The target is a single-stranded DNA-binding protein from Corynebacterium, a member of a family that coats exposed DNA during replication and repair. The binder is a 91-residue minibinder.

Target sequence: MHTQTTIIGNLVDDPRYFQFNNGENEPGHKVTFRVASSRRRLRHVGGQEEWYDADQLFINVECWGELAINAKRSLRKGHPVICLGQLVTNSWGEGDAKRSDIVLRSNHVAFELSRYVVGSKRTDAQEHVPDKDLNFADLGEPDKIIEGKKEEVAPF

Starting binder sequence: GKADLMRRVRAYYNAVDPNENRNVTAIIRDAKGRIVAQGVQTLDPDKPAEEALSFVDQALREAAPLLKKGDEYSIQVIVNGRSATERFRAQ

Predicted starting complex, target first:
Amino acid sequence: MHTQTTIIGNLVDDPRYFQFNNGENEPGHKVTFRVASSRRRLRHVGGQEEWYDADQLFINVECWGELAINAKRSLRKGHPVICLGQLVTNSWGEGDAKRSDIVLRSNHVAFELSRYVVGSKRTDAQEHVPDKDLNFADLGEPDKIIEGKKEEVAPF
Amino acid sequence: GKADLMRRVRAYYNAVDPNENRNVTAIIRDAKGRIVAQGVQTLDPDKPAEEALSFVDQALREAAPLLKKGDEYSIQVIVNGRSATERFRAQ
Repeated sequence: MHTQTTIIGNLVDDPRYFQFNNGENEPGHKVTFRVASSRRRLRHVGGQEEWYDADQLFINVECWGELAINAKRSLRKGHPVICLGQLVTNSWGEGDAKRSDIVLRSNHVAFELSRYVVGSKRTDAQEHVPDKDLNFADLGEPDKIIEGKKEEVAPF
Repeated sequence: GKADLMRRVRAYYNAVDPNENRNVTAIIRDAKGRIVAQGVQTLDPDKPAEEALSFVDQALREAAPLLKKGDEYSIQVIVNGRSATERFRAQ
């Protein structure tokens, strides 16, 4: 039985990328990254209100295949993400040296856009565009320009 | 062995320019030199060498299911162009 979970937070470090070659036509791909998630709470200190981070969670996220490749190419330390997946316990080692960790095996990873403007391209695009040349969409002009406004034209 | 590898990786990591990111690569090869598994992580300069050692440990753990027990392999770790390699026998 698995626990379905959504985690929202920020990457602690750049993703770790692994490639596996087992004699198959295509290598296997895995990405892991650690996500820090917290709740903001309000407290009163000397008659003043202040926000602080409470109930912090650090969790390792793993994803596989093309999603792993896309995550490695797209995500960096500090980036905000929404990850959907299943919580599982990974265990290794034996006896007193046995180790375990809780991992989110994620099949959906999204960039969270509250603070970021991002560019994009499809992974199956016929024409290659280097990532440094991707542009953000301009807001553009509104459909109707307000007559009499001389100093500027409002963007879309 | 592994202890010698980790000692060299720590030394190379700590020798990187204080303002440069650390690019850590691990490559595991079979006896014929073919790559069985490889991995990469970039770490900010403020991250201690222990994070790179953790990554190398993870690379070995992730590769273990692909290794044939009793066979000899090598692991090469590269930190910003400086390389350390050790042979080992799969358990």

The site centres on a target strand that includes Arg16, Tyr17, Phe18, Gln19 and Phe20. Around it lie the target's Asp13, Asp14, Lys30, Thr32, Lys77 and Trp92, along with a loop near the end of its chain. The starting binder lays its second strand alongside that target strand and sets its second helix against the side chains.

Every structure here is generated by a model, and every effect on binding is predicted from those structures rather than measured. Each candidate makes one substitution in the parent, the best design up to that point.

## Candidate 1: Q41E

What happens when Q41E puts a negative charge on the binder's second strand?

Result: Predicted binding is much weaker. Gln41 hydrogen-bonds to the target's Arg16 and to the backbone of Asp14. Glu41 forms a salt bridge with Arg16 but loses the backbone bond, and the binder's Val40 stops packing on target Tyr17. Glutamine can both donate and accept hydrogen bonds, whereas charged glutamate only accepts, which may matter beside two target aspartates.

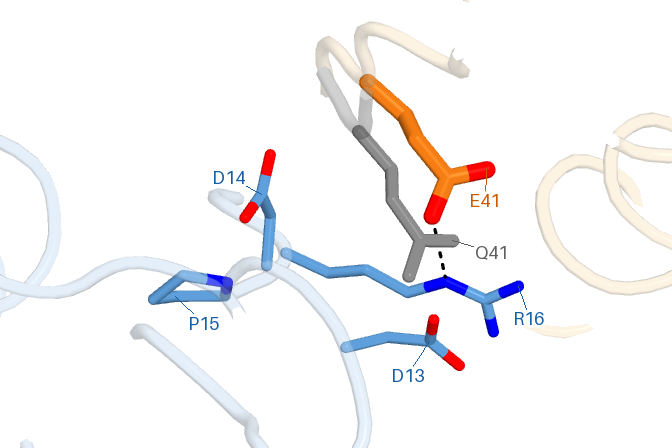
Q41E near target Asp13, Asp14 and Arg16, with the old side chain in gray, the new one in orange and target residues in blue. The close-ups each come from a single predicted structure, whose polar contacts are dashed; the text goes by what most predictions agree on, which may be fewer bonds.

## Candidate 2: L43M

How does the binder respond to L43M, a more flexible hydrophobic side chain further along that strand?

Result: Predicted binding is stronger, and this candidate becomes the parent. Leu43 only grazes the target's Asp13, and Met43 makes no consistent contact with the target, so the contacts do not explain the gain.

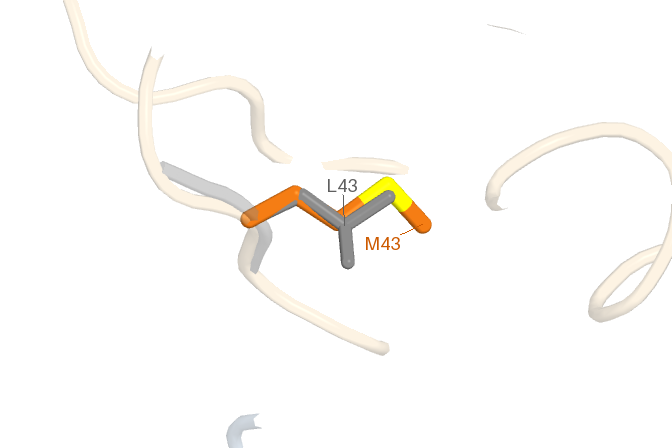
L43M, with the old binder overlaid on the new pose and no target residue near enough to draw.

## Candidate 3: V40S

What does V40S do by making a second-strand position small and polar?

Result: Predicted binding is essentially unchanged, so the parent stays. Val40 packs on the target's Tyr17 and pairs with it backbone to backbone. Ser40 gives up the packing but keeps the hydrogen bond, suggesting that the backbone does the more important work here.

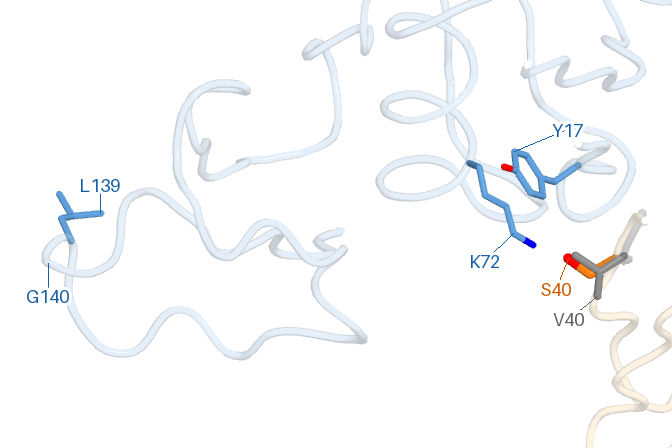
V40S with target Tyr17, Lys72 and Leu139.

## Candidate 4: Q76G

What follows when Q76G removes a side chain from the binder's third strand?

Result: The candidate has much weaker predicted binding. Gln76 merely brushes the target's Ile145, and Gly76 has no lasting contact. Elsewhere, the binder's Asp46 loses its salt bridge to target Lys77. Glycine generally destabilizes strands, so the cost may come through the binder's own fold.

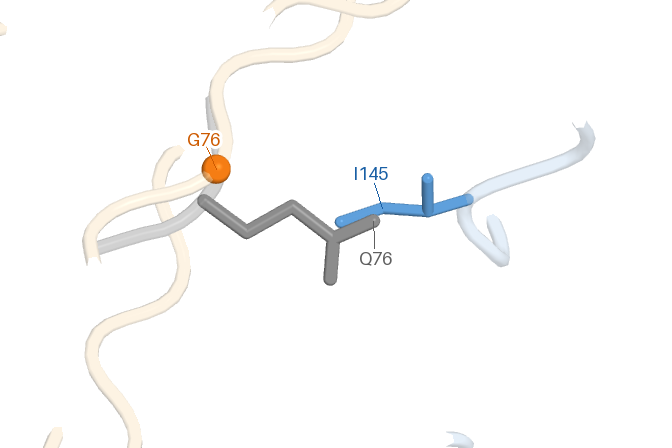
Q76G beside target Ile145.

## Candidate 5: D44T

How does D44T, a neutral replacement in the loop after the second strand, fare?

Result: Predicted binding is weaker. The salt bridge between Asp44 and the target's Lys77 becomes a hydrogen bond from Thr44. That alone does not establish that charge is needed, since threonine also brings a branched shape that may suit the loop poorly.

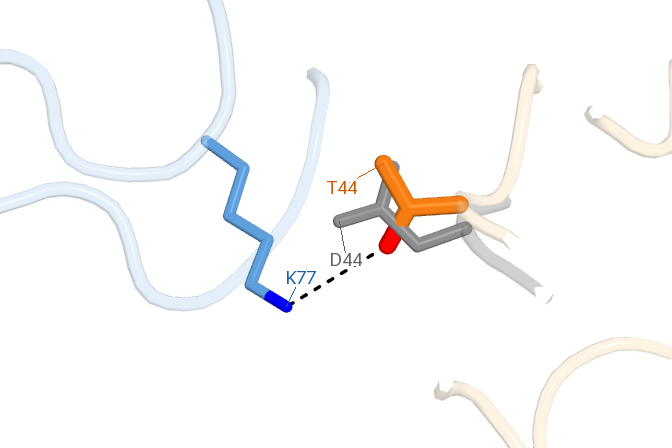
D44T beside target Lys77.

## Candidate 6: Q58D

What is the effect of Q58D, a shorter, acidic side chain on the binder's second helix?

Result: Binding is predicted to be far weaker. Gln58 hydrogen-bonds to the target's Arg16 and Thr32 while packing on Phe18. Aspartate offers only a salt bridge to Arg16, probably because it lacks the reach to serve all three. The binder's loop also loses the Asp46 salt bridge to target Lys77 and the packing of Lys47 on target Asp13.

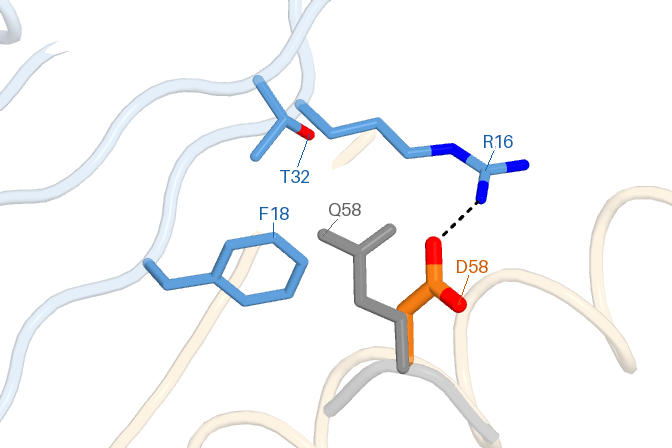
Q58D with target Arg16, Phe18 and Thr32.

## Candidate 7: A63Y

What happens when A63Y adds an aromatic ring to the same helix?

Result: Predicted binding comes out weaker. Ala63 has only a glancing contact with the target's Phe20, whereas Tyr63 packs on both Phe18 and Phe20. The added contacts do not account for the decline, though the ring may crowd a surface that neighbouring binder residues already cover.

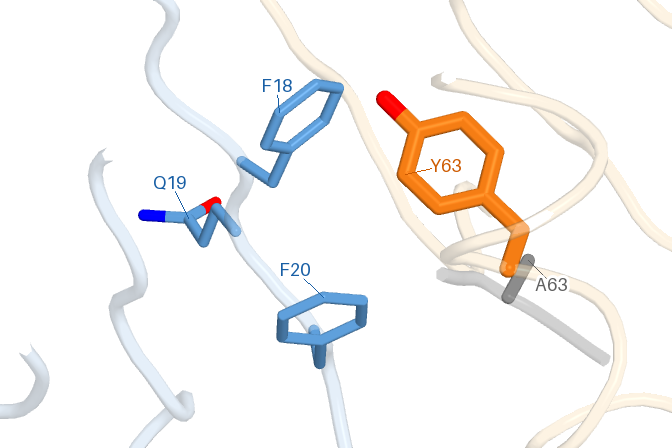
A63Y with target Phe18, Gln19 and Phe20.

## Candidate 8: S54N

How does S54N, a somewhat larger polar residue on the second helix, compare?

Result: It gives weaker predicted binding. Asn54 hydrogen-bonds to the target's Arg16 just as Ser54 does, but the binder's Glu51 loses its backbone hydrogen bond to that arginine. The extra bulk plausibly disturbs the close arrangement around Arg16.

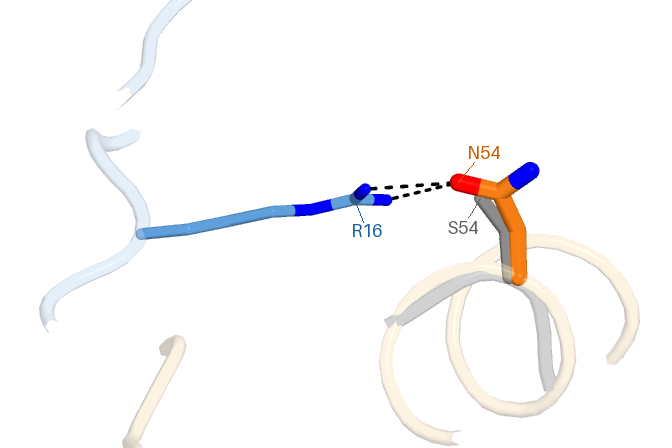
S54N beside target Arg16.

## Candidate 9: G39E

What comes of G39E, which gives a glycine in the second strand an acidic side chain?

Result: Predicted binding is much weaker, and the model cannot place the binder with confidence. Gly39 lies in light contact with the target's Tyr17 and Phe18, between two binder residues that pair with the target's backbone. There may be no room for glutamate, or no way to accommodate its charge.

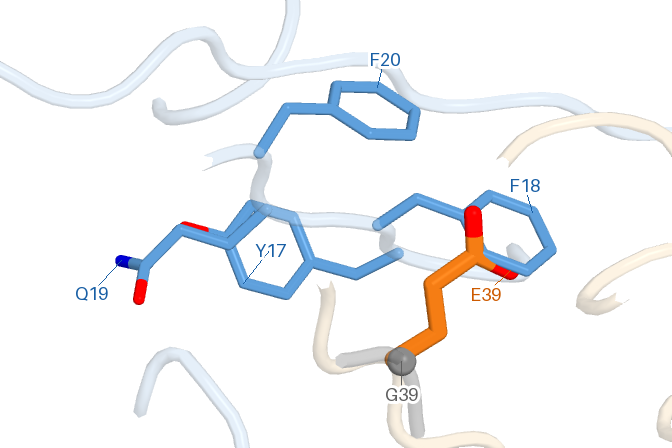
G39E overlaid on the parent's pose, with target Tyr17, Phe18, Gln19 and Phe20.

## Candidate 10: T25R

What does T25R do by placing a long, basic side chain on the binder's first strand?

Result: Binding is predicted to be stronger, making this the new parent, with L43M carried along. Thr25 packs on the target's Pro142, while Arg25 packs on Leu139 in a shifted pose. No salt bridge appears at this position, so the benefit may come from arginine's reach and hydrocarbon stem, or from the shift itself.

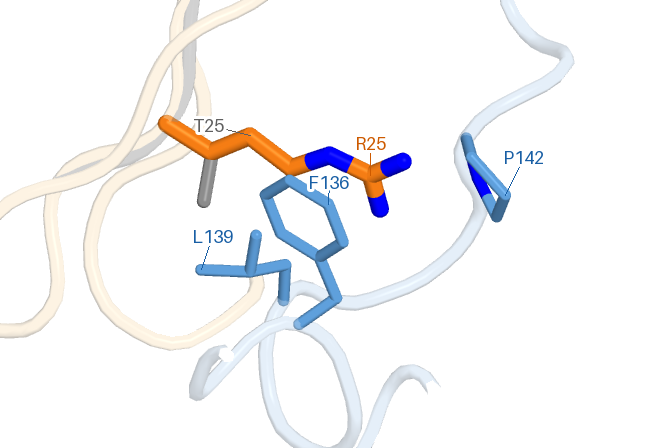
T25R with target Phe136, Leu139 and Pro142, the old binder overlaid on the new pose.

## Candidate 11: Q38P

How does the second strand respond to proline in Q38P?

Result: Predicted binding becomes far weaker, with no reliable placement of the binder. Gln38 hydrogen-bonds to the target's Gln19 through both backbone and side chain. Proline has no backbone NH to donate and tends to kink strands, so it probably disrupts the pairing.

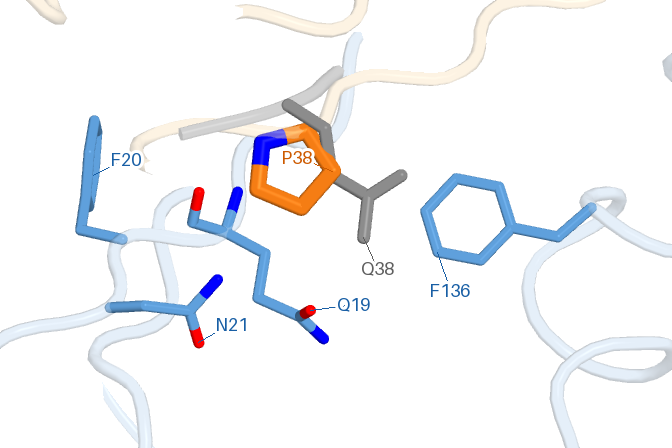
Q38P overlaid on the parent's pose, with target Gln19, Phe20 and Asn21.

## Candidate 12: E62R

What happens when E62R reverses a charge on the second helix?

Result: The prediction is much weaker binding, and the binder's position becomes uncertain. Glu62 forms a salt bridge with the target's Lys30 and packs against Phe18, Phe20 and Lys30 itself. Arginine would put a bulkier, positive group beside that lysine, likely turning attraction into repulsion.

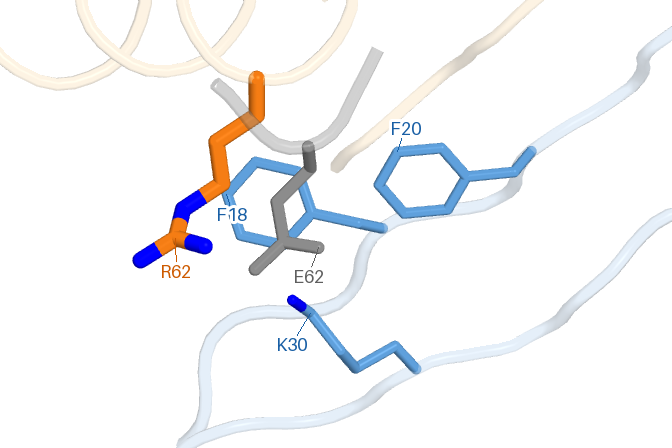
E62R with target Phe18, Phe20 and Lys30.

## Candidate 13: K47R

What does K47R, one basic residue for another, do in the loop before the second helix?

Result: Predicted binding stays about the same, and the parent is kept. Lys47 forms a salt bridge with the target's Asp13 and packs on Asp13 and Lys77. Arg47 loses the packing as the pose shifts, but retains the salt bridge and remains near the like charge of Lys77. Preserving the charge pair seems to be enough.

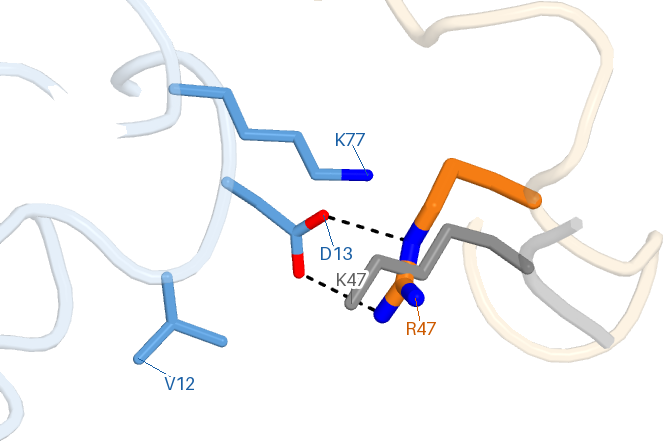
K47R with target Val12, Asp13 and Lys77.

## Candidate 14: R29V

How does R29V, a short hydrophobic replacement on the first strand, fare?

Result: Predicted binding is weaker than the parent's. Arg29 skims the target's Pro142, Lys144 and Ile145, whereas Val29 makes no persistent contact and the pose moves. Such light contacts explain little, though arginine's length or charge may help position the binder against this loop.

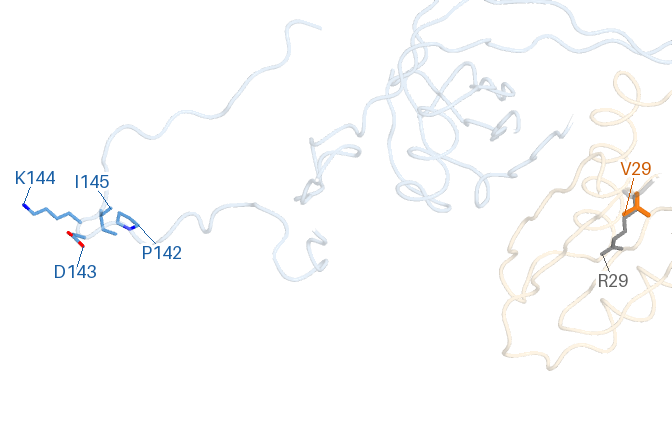
R29V with target Pro142, Asp143, Lys144 and Ile145.

## Candidate 15: F55E

What follows when F55E trades a ring for an acid on the second helix?

Result: Far weaker binding is predicted, and the model finds no arrangement it trusts. Phe55 packs on the target's Arg16 and Phe18. Glutamate could in principle pair with the arginine, but it cannot replace a broad nonpolar surface, and burying its charge beside Phe18 is probably costly.

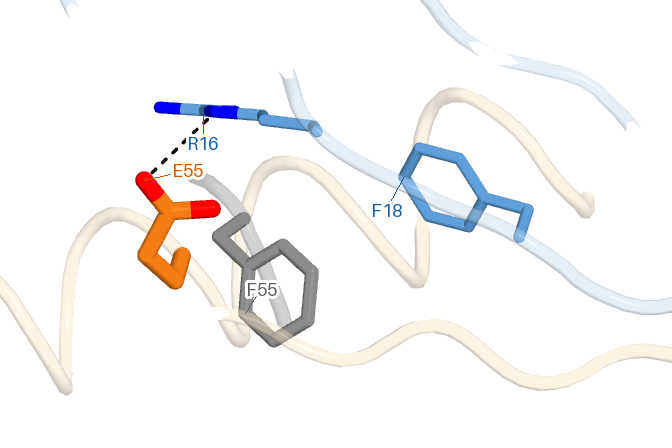
F55E with target Arg16 and Phe18.

## Candidate 16: D44S

What does D44S do by putting a small hydroxyl side chain in the loop after the second strand?

Result: Predicted binding holds about level, so Asp44 stays. The pose shifts, and Ser44 replaces the salt bridge to the target's Lys77 with a hydrogen bond, as threonine does. The charge therefore looks dispensable. Threonine's branching may explain its poorer showing, although the two candidates have different parents.

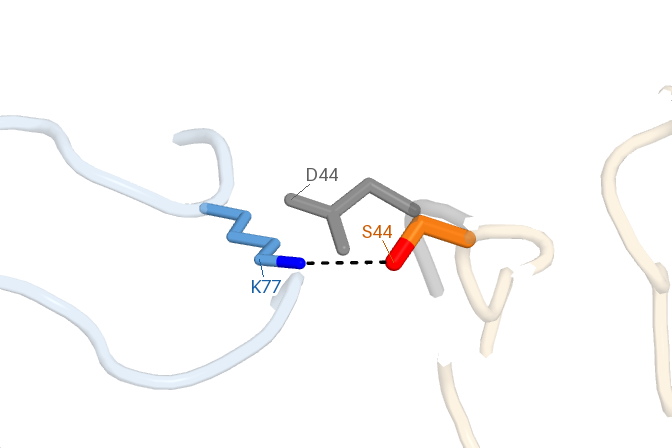
D44S beside target Lys77.

## Candidate 17: S54W

What happens when S54W sets the largest side chain on the second helix?

Result: Predicted binding is much weaker. Ser54's hydrogen bond to the target's Arg16 disappears, and Trp54 finds no stable partner in the shifted pose. Also lost are binder Glu51's backbone bond to Arg16, Asp46's salt bridge to target Lys77 and Lys47's packing on target Asp13. Together with S54N, this suggests that the position needs to stay small.

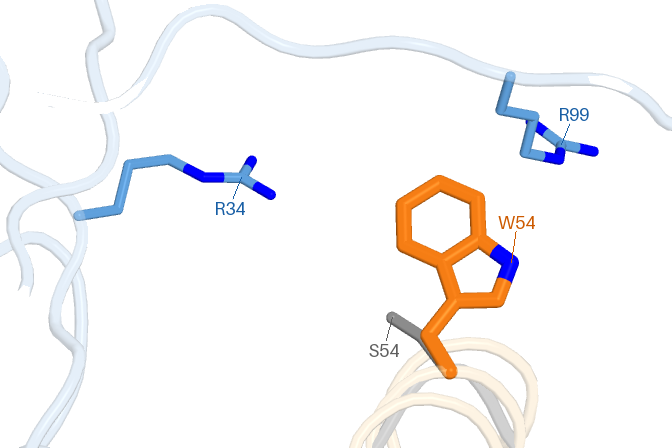
S54W with target Arg34 and Arg99, the old binder overlaid on the new pose.

## Candidate 18: V36F

How does V36F, an aromatic residue early in the second strand, compare?

Result: The outcome is weaker predicted binding. Phe36 keeps valine's backbone pairing with the target's Asn21, but further along, binder Val40 loses its pairing and packing with target Tyr17, and Gln41 loses its bond to the target's Asp14 backbone. Binder Val40 and Thr42 instead pick up contacts with target Asp133, and Thr42 also with Lys132. These apparently do not make up for the broken pairing.

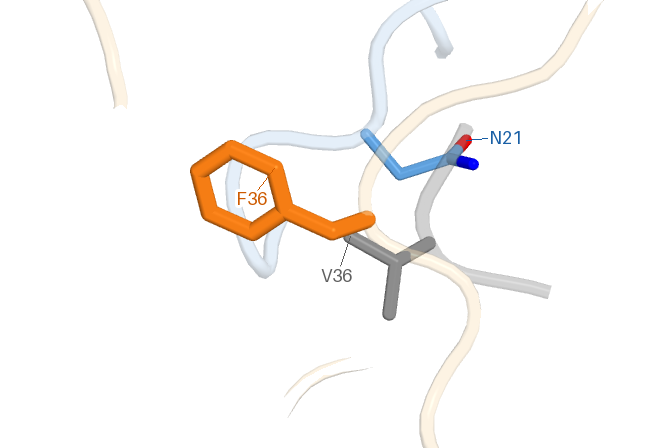
V36F beside target Asn21.

## What the target wants

The best design is L43M+T25R. Its predicted binding is much stronger than the starting binder's, and its interface is modelled with confidence.

Final binder sequence: GKADLMRRVRAYYNAVDPNENRNVRAIIRDAKGRIVAQGVQTMDPDKPAEEALSFVDQALREAAPLLKKGDEYSIQVIVNGRSATERFRAQ

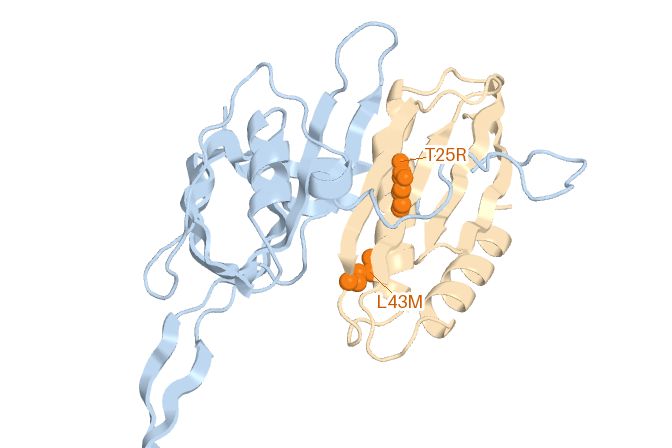
The final complex, with the target in pale blue, the binder in pale orange and the substituted side chains as orange spheres.

The predictions favor an unbroken strand pairing, with binder Val36, Gln38 and Val40 bonded to the backbones of target Asn21, Gln19 and Tyr17. Position 40 tolerates serine, but proline at 38, glutamate at 39 and phenylalanine at 36 are best avoided.

Around the target's Arg16 and Phe18, they favor neutral glutamines at binder positions 41 and 58, a small serine at 54 and an aromatic ring at 55. Acids at 41, 55 or 58 fare badly despite the nearby arginine, and extra bulk at 54 or 63 lowers predicted binding. Position 62 should stay acidic, facing target Lys30.

The edges allow more freedom. Binder position 47 accepts lysine or arginine opposite target Asp13, and position 44 accepts aspartate or serine, though less readily threonine, opposite target Lys77. Away from the central strand, the predictions favor Arg25 against target Leu139, Met43 for reasons the contacts leave open, and keeping Arg29 and Gln76 even though both touch the target only lightly.